# A minibinder on the strand edge of a Streptomyces protease prodomain protein

The starting design was a 77-residue minibinder that sat with one of its strands paired against a strand of the target, an alpha-lytic protease prodomain-containing protein from an unclassified Streptomyces. All structures and binding outcomes here are predictions from modelled interfaces, not measurements.

Target sequence: MIAASIGGALALTTTTVAQAAPPPLTDPVKASAIAGQLGNERTAGVYYRNGRVVVAVTDEAAAETVRSAGAVAEVVPYSTSDLDSAKEELDQLTGIPNTAWSVDQSTNRVDVQIYDGVSTADRSRIENAVSGYGDAVDITGLRT

Starting binder: MKSEFNLTVEPYSINGKKSVKIKVNDNEIILPISDNTILYSIKFEIELDDKLYLVTVVVRYEDGKFVILETDIEEIR

Predicted complex (target, then binder):
């Protein structure tokens, strides 16, 4: 059992002397600049995941560009342009107080918040305006 | 006087859920936000002195604070 005289490399690989993997970017300003350079049709913003900054992209070629710049990329179904389109439908629904909407880059959704005092008719207007966007729009505060 | 707006943006927590509190003069809204959100673009409608306004706020979350990048308040009625 002794003679492990050679096999040599066995435990040596445990030394892992070649661990030079660069850390991912943690600077959201830099990540946002990368997203801006790629454009609103190929990206969907930036967010944190597991203590890292992620650039959301809509295709693998954009993901490669992001990774080449040293950031973490994630491929998502909706671009900033797609989400802004849904937001624009909501922007056209003016005249409904006690409502808010925002893009949530970390979930790839437009979030709509309906507060107390919004009528059933106005709730239906909101639902109808975004009905064509599937799961790109998340509405909270609808009551039964 | 519609030129008289005092707008603030503050972190807020409800039952451990991260939120942003936005005040415009005497009115406020509280919006839930994801724990992972870095840049948050918000629009909301509020009524001030019998007039309706569309408020736009863009903020970045940084070290437990919101940094305001853009604000706009537009009378729509």

The binder's fourth strand made the pairing, with backbone hydrogen bonds from K43 to target W101 and from E45 to target N98 and T99. Both side chains lay against W101. K43 also formed a salt bridge with target D91, while E45 reached into the target loop at T94, G95 and I96. Binder L52, L54 and I76 covered the loop and the tryptophan nearby.

At the other end of the strand, binder N36 paired its backbone with target Y48, I38 nestled against target P28, V46, Y47 and Y48, and S34 hydrogen-bonded to target D104 and S106. The binder's third strand met target Q113 and Y115. Each mutant was made from, and compared with, the best design so far, which I call the reference.

## The paired strand and the loop leading into it

The first mutant combined T37N, I38F, I42N and I76V, and was predicted to diminish binding. It could not be placed reliably on the target. Phenylalanine may have fitted poorly where I38 had met target P28 and Y48, or asparagine may have weakened the strand at position 42, but the mutations could not be separated.

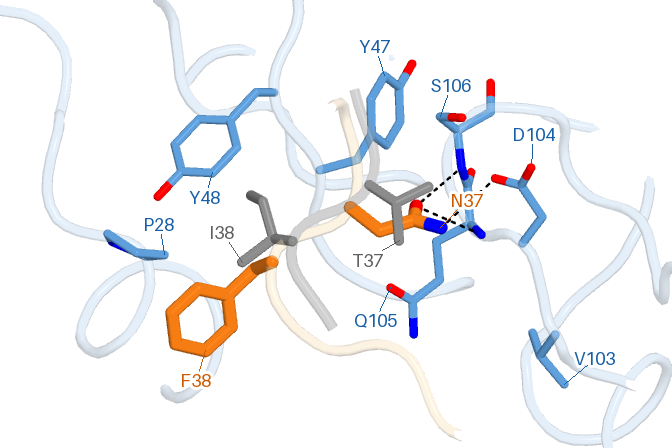
Binder I38F and T37N near target P28, Y47, Y48 and D104, with old side chains in gray, new ones in orange and target residues in blue. Throughout, dashed lines are the polar contacts of just the one model drawn; the text goes by what most predictions agree on, which may be fewer bonds.

K43N, on its own, gave a predicted loss. The lysine had laid its aliphatic stem on target W101 and its charge beside target D91. Asparagine is too short and uncharged to do the same, which probably explained why no dependable pose emerged.

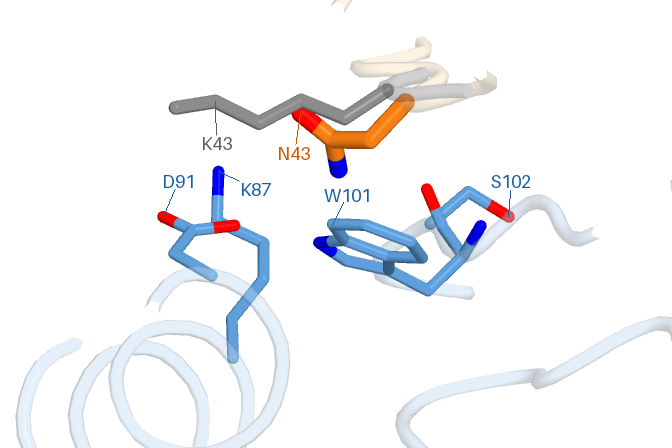
Binder K43N, overlaid on the reference pose, beside target K87, D91 and W101.

E45H was also predicted to diminish binding, so the starting design remained the reference. Glutamate had reached the backbone of target G95 and I96, whereas the histidine mutant had no clear placement. A rigid ring may have been unable to follow the path of a slender chain.

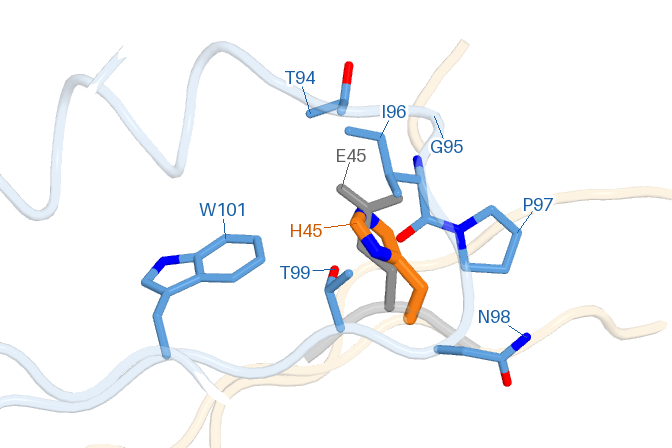
Binder E45H, overlaid on the reference pose, with target T94 to T99 and W101.

L31I, T37V and E45N together brought a predicted gain and became the reference. Binder residue 31 moved from target Q113 to A100, and V37 rested on target D104, which threonine had only grazed. N45 kept the strand pairing and the W101 contact but gave up the bonds to the target loop. Binder I29 and E62 picked up target Y115 and Y48, respectively, while I76 left target T94. Removing a negative charge near backbone carbonyls could have helped, as could the new packing.

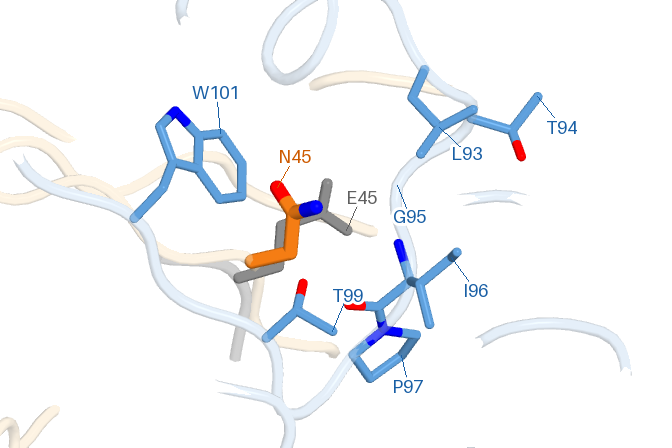
Binder E45N between target W101 and the loop from L93 to P97.

With N36H, V37N, F44E and N45L came a large predicted loss, and the pose became uncertain. F44E put a charge where phenylalanine had covered target A100, and N45L put a purely hydrocarbon side chain beside the target loop's polar backbone. Either mismatch was plausible, though the other two mutations may have contributed.

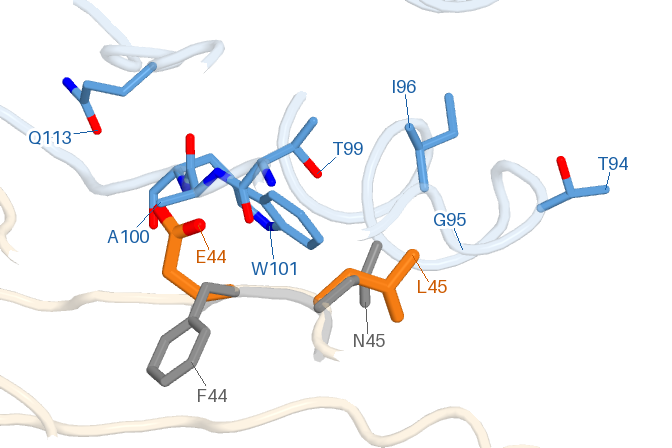
Binder N45L and F44E, overlaid on the reference pose, near target I96, A100, W101 and Q113.

The pair N36V and S41W was predicted to diminish binding. V36 retained its backbone bond to target Y48 but leaned on target S106 instead of the tyrosine. W41 gained packing on target K87 and a backbone bond to V103. Meanwhile binder N45 lost its hold on target N98 and W101, and E62 left Y48, suggesting that the new contacts came at the expense of the existing fit.

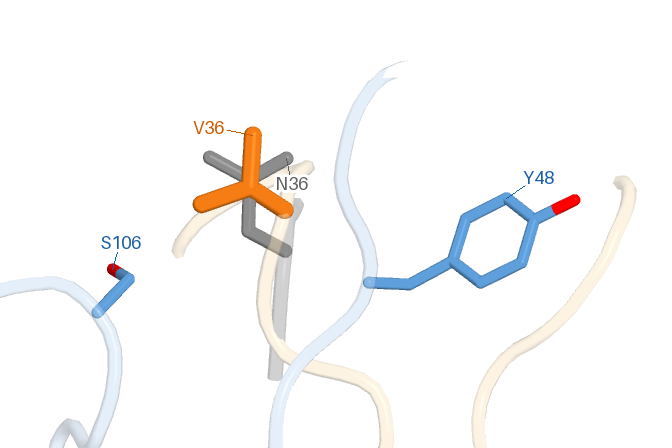
Binder N36V with target Y48 and S106.

P32I, V37I, F44Y and E47P produced a predicted loss and were dropped. I37 and P47 kept their target partners, D104 and P97, and I32 made a backbone bond to target Q113. Residue 44 shifted from target A100 to N98. Although binder Y40 gained a hydrogen bond to target S102, K43 lost its salt bridge to D91. Proline lacks the amide hydrogen used in sheets and may have distorted the strand.

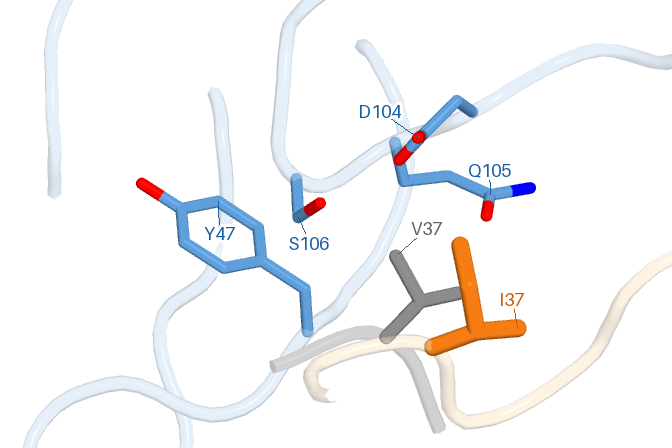
Binder V37I beside target Y47, D104, Q105 and S106.

## The flanking strands and the salt bridge

I29M with L52V was predicted to boost binding, and both were carried forward. The longer, flexible methionine kept target Y115 and also reached N98. The smaller V52 held target G95 but released P97. Elsewhere, binder R77 gained a hydrogen bond to the G95 backbone, and I31 lost target A100. Methionine's reach was an appealing explanation, but neither mutation was tried alone.

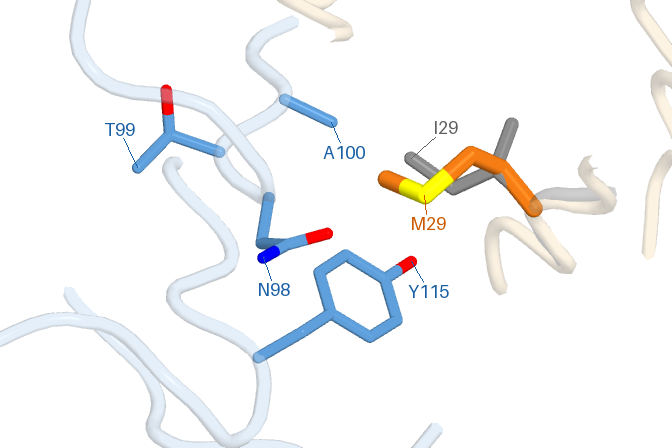
Binder I29M near target N98, T99, A100 and Y115.

The combination of I38V, I42V, K43V and N45W was predicted to diminish binding sharply. No trustworthy pose remained to inspect. Chemically, it shortened the side chain against target P28 and Y48, removed the charge facing target D91, and set a bulky indole beside target I96 and W101, any of which could have been costly.

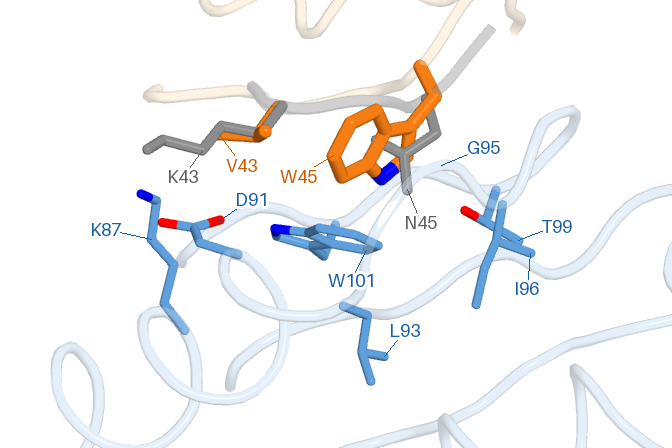
Binder N45W and K43V near target D91, G95, I96 and W101.

For L39H, K43T, E47V and D63I, the result was a predicted loss. T43 preserved the backbone bond and packing with target W101 but could not replace the salt bridge. H39, like leucine, only brushed target Q105, and residues 47 and 63 drifted out of contact. Binder N45 also lost its pairing with target N98 and T99, and V37 left D104, so the strand appeared to have loosened at both ends.

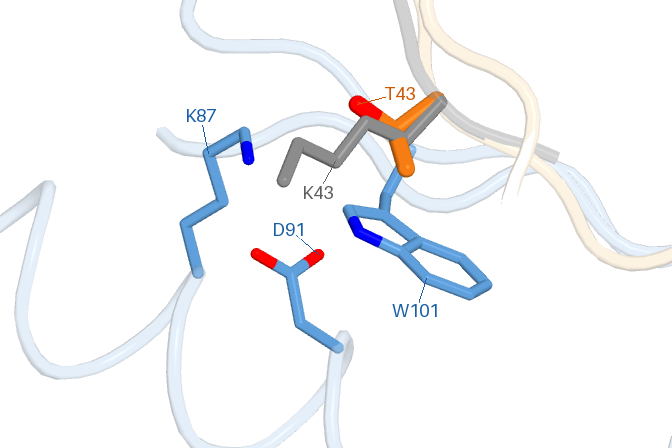
Binder K43T with target K87, D91 and W101.

K43R with D63I was predicted to diminish binding too, leaving the reference unchanged. Arginine reproduced lysine's interactions with target D91 and W101. I63 lost a marginal contact with target Y48, and binder R77 lost its bond to target G95. These differences did not clearly explain the result, and either mutation could have been responsible.

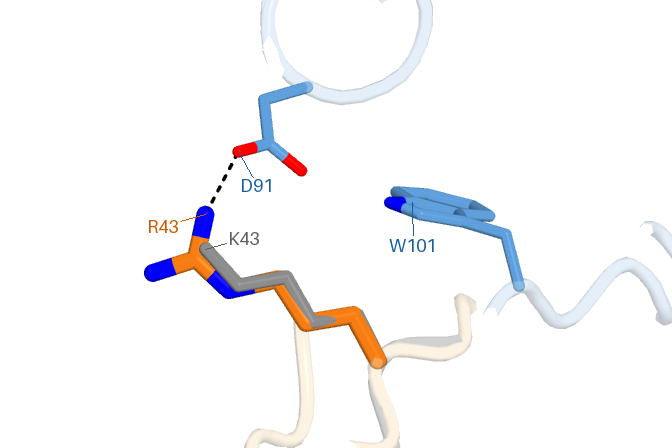
Binder K43R with target D91 and W101.

## The surface around target P28 and V46

The single mutation L39F gave a predicted gain and entered the reference. Leucine had hardly reached target Q105, whereas phenylalanine lay against target P28, V29, S32 and V46, a largely nonpolar patch where a helix meets a strand. Binder I31 also regained target A100, and N45 added a hydrogen bond to target T99. Most likely the ring turned an underused position into one that buried hydrophobic surface.

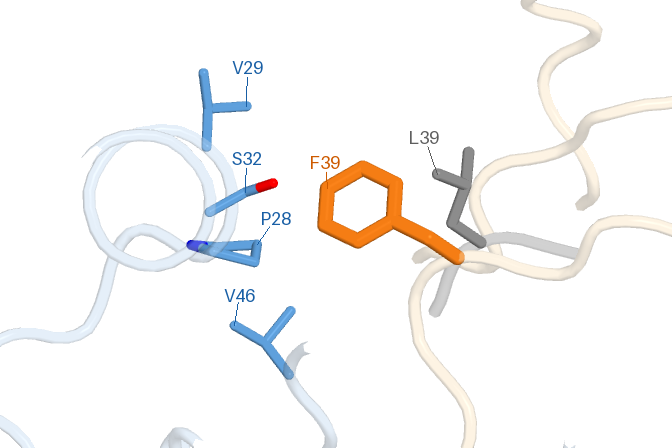
Binder L39F with target P28, V29, S32 and V46.

## The loops at either end of the pairing

N45Q left predicted binding essentially unchanged and was not kept. In the reference, N45 already bonded to the backbone of target I96, and glutamine's extra methylene extended the bonding to L93 and G95. Binder I76 regained target T94, but V52 and R77 lost target G95, so the changes may have cancelled.

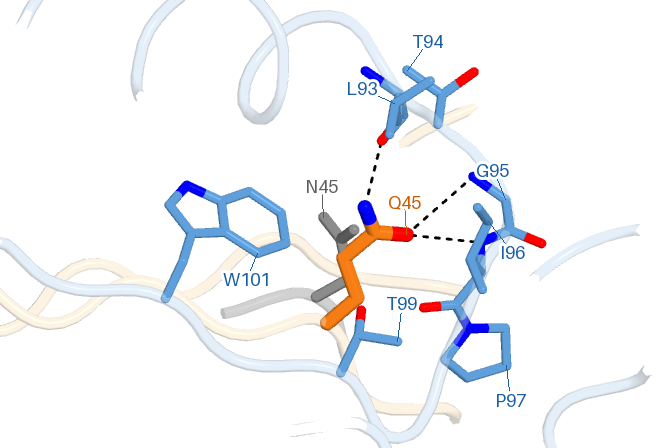
Binder N45Q beside target L93 to P97, T99 and W101.

Pairing N45Q with E75R again made no appreciable difference to the prediction, and the reference stood. Here Q45 kept the strand pairing and the bond to target I96 without those to L93 and G95. Binder position 75 made no lasting target contact with either charge.

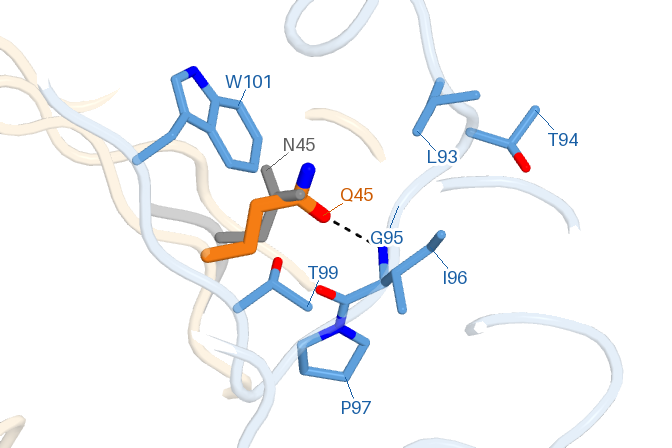
Binder N45Q, from the mutant also carrying E75R, near target G95, I96, T99 and W101.

A mutant carrying I14L, N45Q, T56G and I76V was predicted to boost binding and became the reference. Q45 bonded to the backbone of target L93, G95 and I96, and both it and V76 touched target T94, while binder E47 eased away from target P97. Binder positions 14 and 56 stayed out of the interface. Since N45Q alone had been neutral, the gain presumably needed at least one companion, through packing at T94 or an indirect adjustment of the binder's sheet.

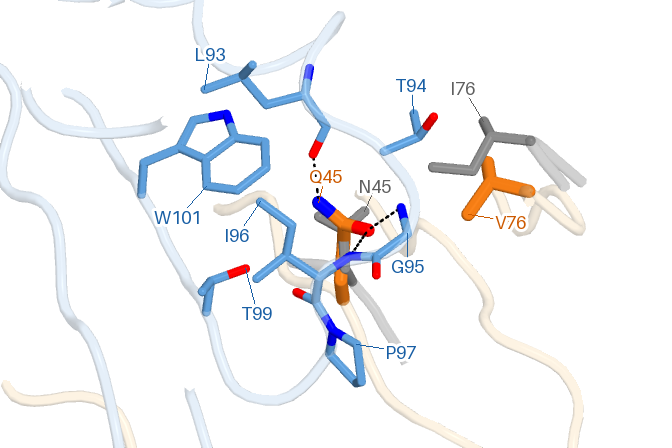
Binder N45Q and I76V around target L93, T94, G95, I96 and W101.

E4D and N36D were neutral for predicted binding and were not retained. Binder residue 4 did not engage the target, and D36 kept asparagine's backbone bond and packing with target Y48. A side chain of the same shape seemed to serve there even when charged.

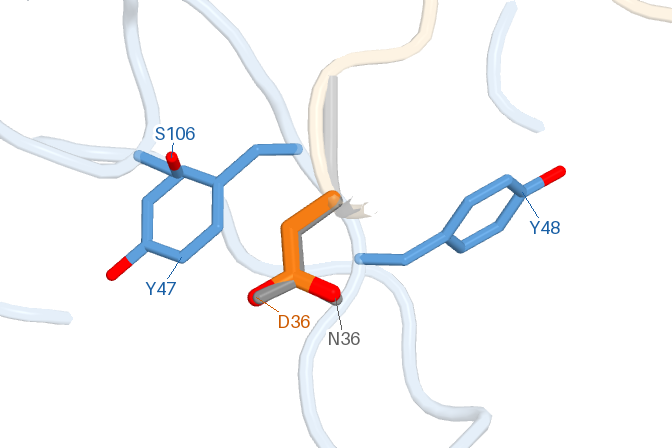
Binder N36D beside target Y47, Y48 and S106.

P32K with Q45Y led to a large predicted loss. Y45 kept the strand pairing and still lay against the target loop and W101, but traded the bonds to target L93, G95 and I96 for one to the D91 backbone. K32 replaced proline's packing on target Q113 with a backbone bond. Binder V76 lost target T94, while I38 gained target V53. I suspected that the ring was a poor substitute for the amide, although the loss of proline may also have mattered.

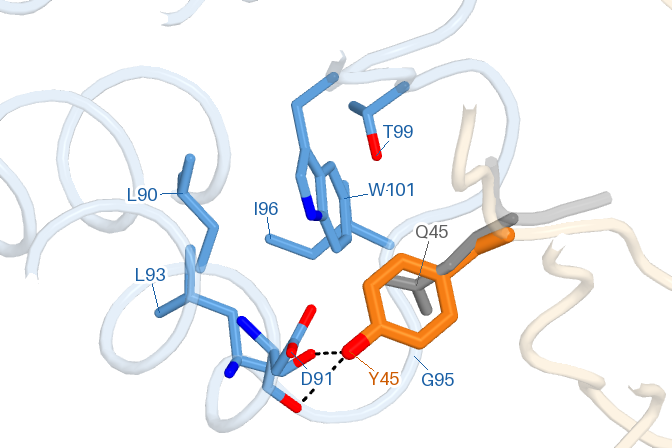
Binder Q45Y among target D91, L93, G95, I96 and W101.

S34A, I38V, E47K and V52G were together predicted to diminish binding greatly, and the mutant had no well-defined placement. Alanine lacked the hydroxyl that had bonded to target D104, valine offered less bulk to the patch around target Y47, and glycine left nothing to cover target G95 and P97. Trimming these contacts probably mattered more than reversing the charge at position 47, which had only skimmed P97.

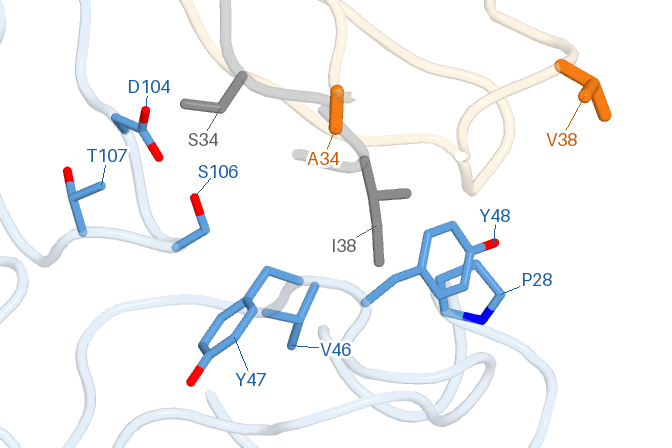
Binder I38V and S34A, overlaid on the reference pose, near target P28, V46, Y47, Y48, D104 and S106.

## The interface as a whole

The best design was the reference established by I14L, N45Q, T56G and I76V. Relative to the start it carried I14L, I29M, L31I, T37V, L39F, E45Q, L52V, T56G and I76V, amounting to a large predicted gain with a confidently modelled interface.

Final binder: MKSEFNLTVEPYSLNGKKSVKIKVNDNEMIIPISDNVIFYSIKFQIELDDKVYLVGVVVRYEDGKFVILETDIEEVR

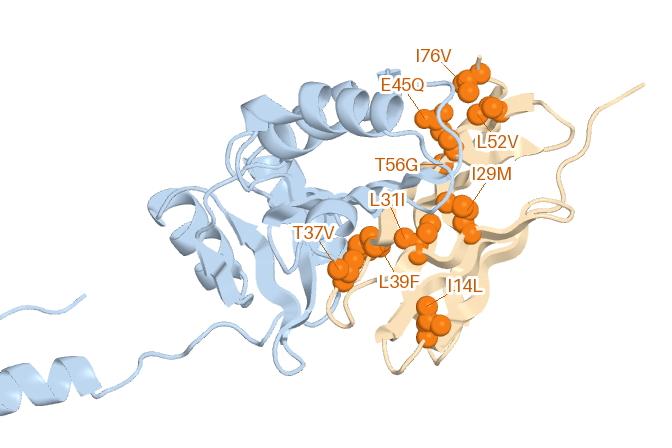
The whole final complex, with the target in pale blue, the binder in pale orange and side chains that differ from the start as orange spheres.

The predictions favored a binder strand paired with target N98, T99 and W101, anchored by binder positions 43 and 45. At 43 they favored lysine, which covered W101 and reached target D91. Every mutant replacing it fared worse, although only asparagine was tried alone. At 45 they favored a neutral amide, asparagine or glutamine, able to bond to the backbone of the target loop. Histidine there was a predicted loss by itself, and leucine, tryptophan and tyrosine each appeared in combinations with large predicted losses.

Over target P28 and V46, the predictions favored substantial hydrophobic side chains. Phenylalanine at binder 39 was the one gain isolated to a single mutation, and isoleucine at 38 was never replaced without a predicted loss, though always alongside other changes. The best design supported this core with S34 and V37 at target D104, N36 at target Y48 (where aspartate served equally well), M29 at target Y115, I31 and F44 over target A100, L54 on W101, and V52 and V76 against the target loop.

On these predictions, the things to avoid were a short or uncharged residue at binder 43 and a ring at 45. More tentatively, since they were seen only in combinations, so were a charge over target A100, a proline in the paired strand, and a smaller or bulkier side chain in place of binder I38.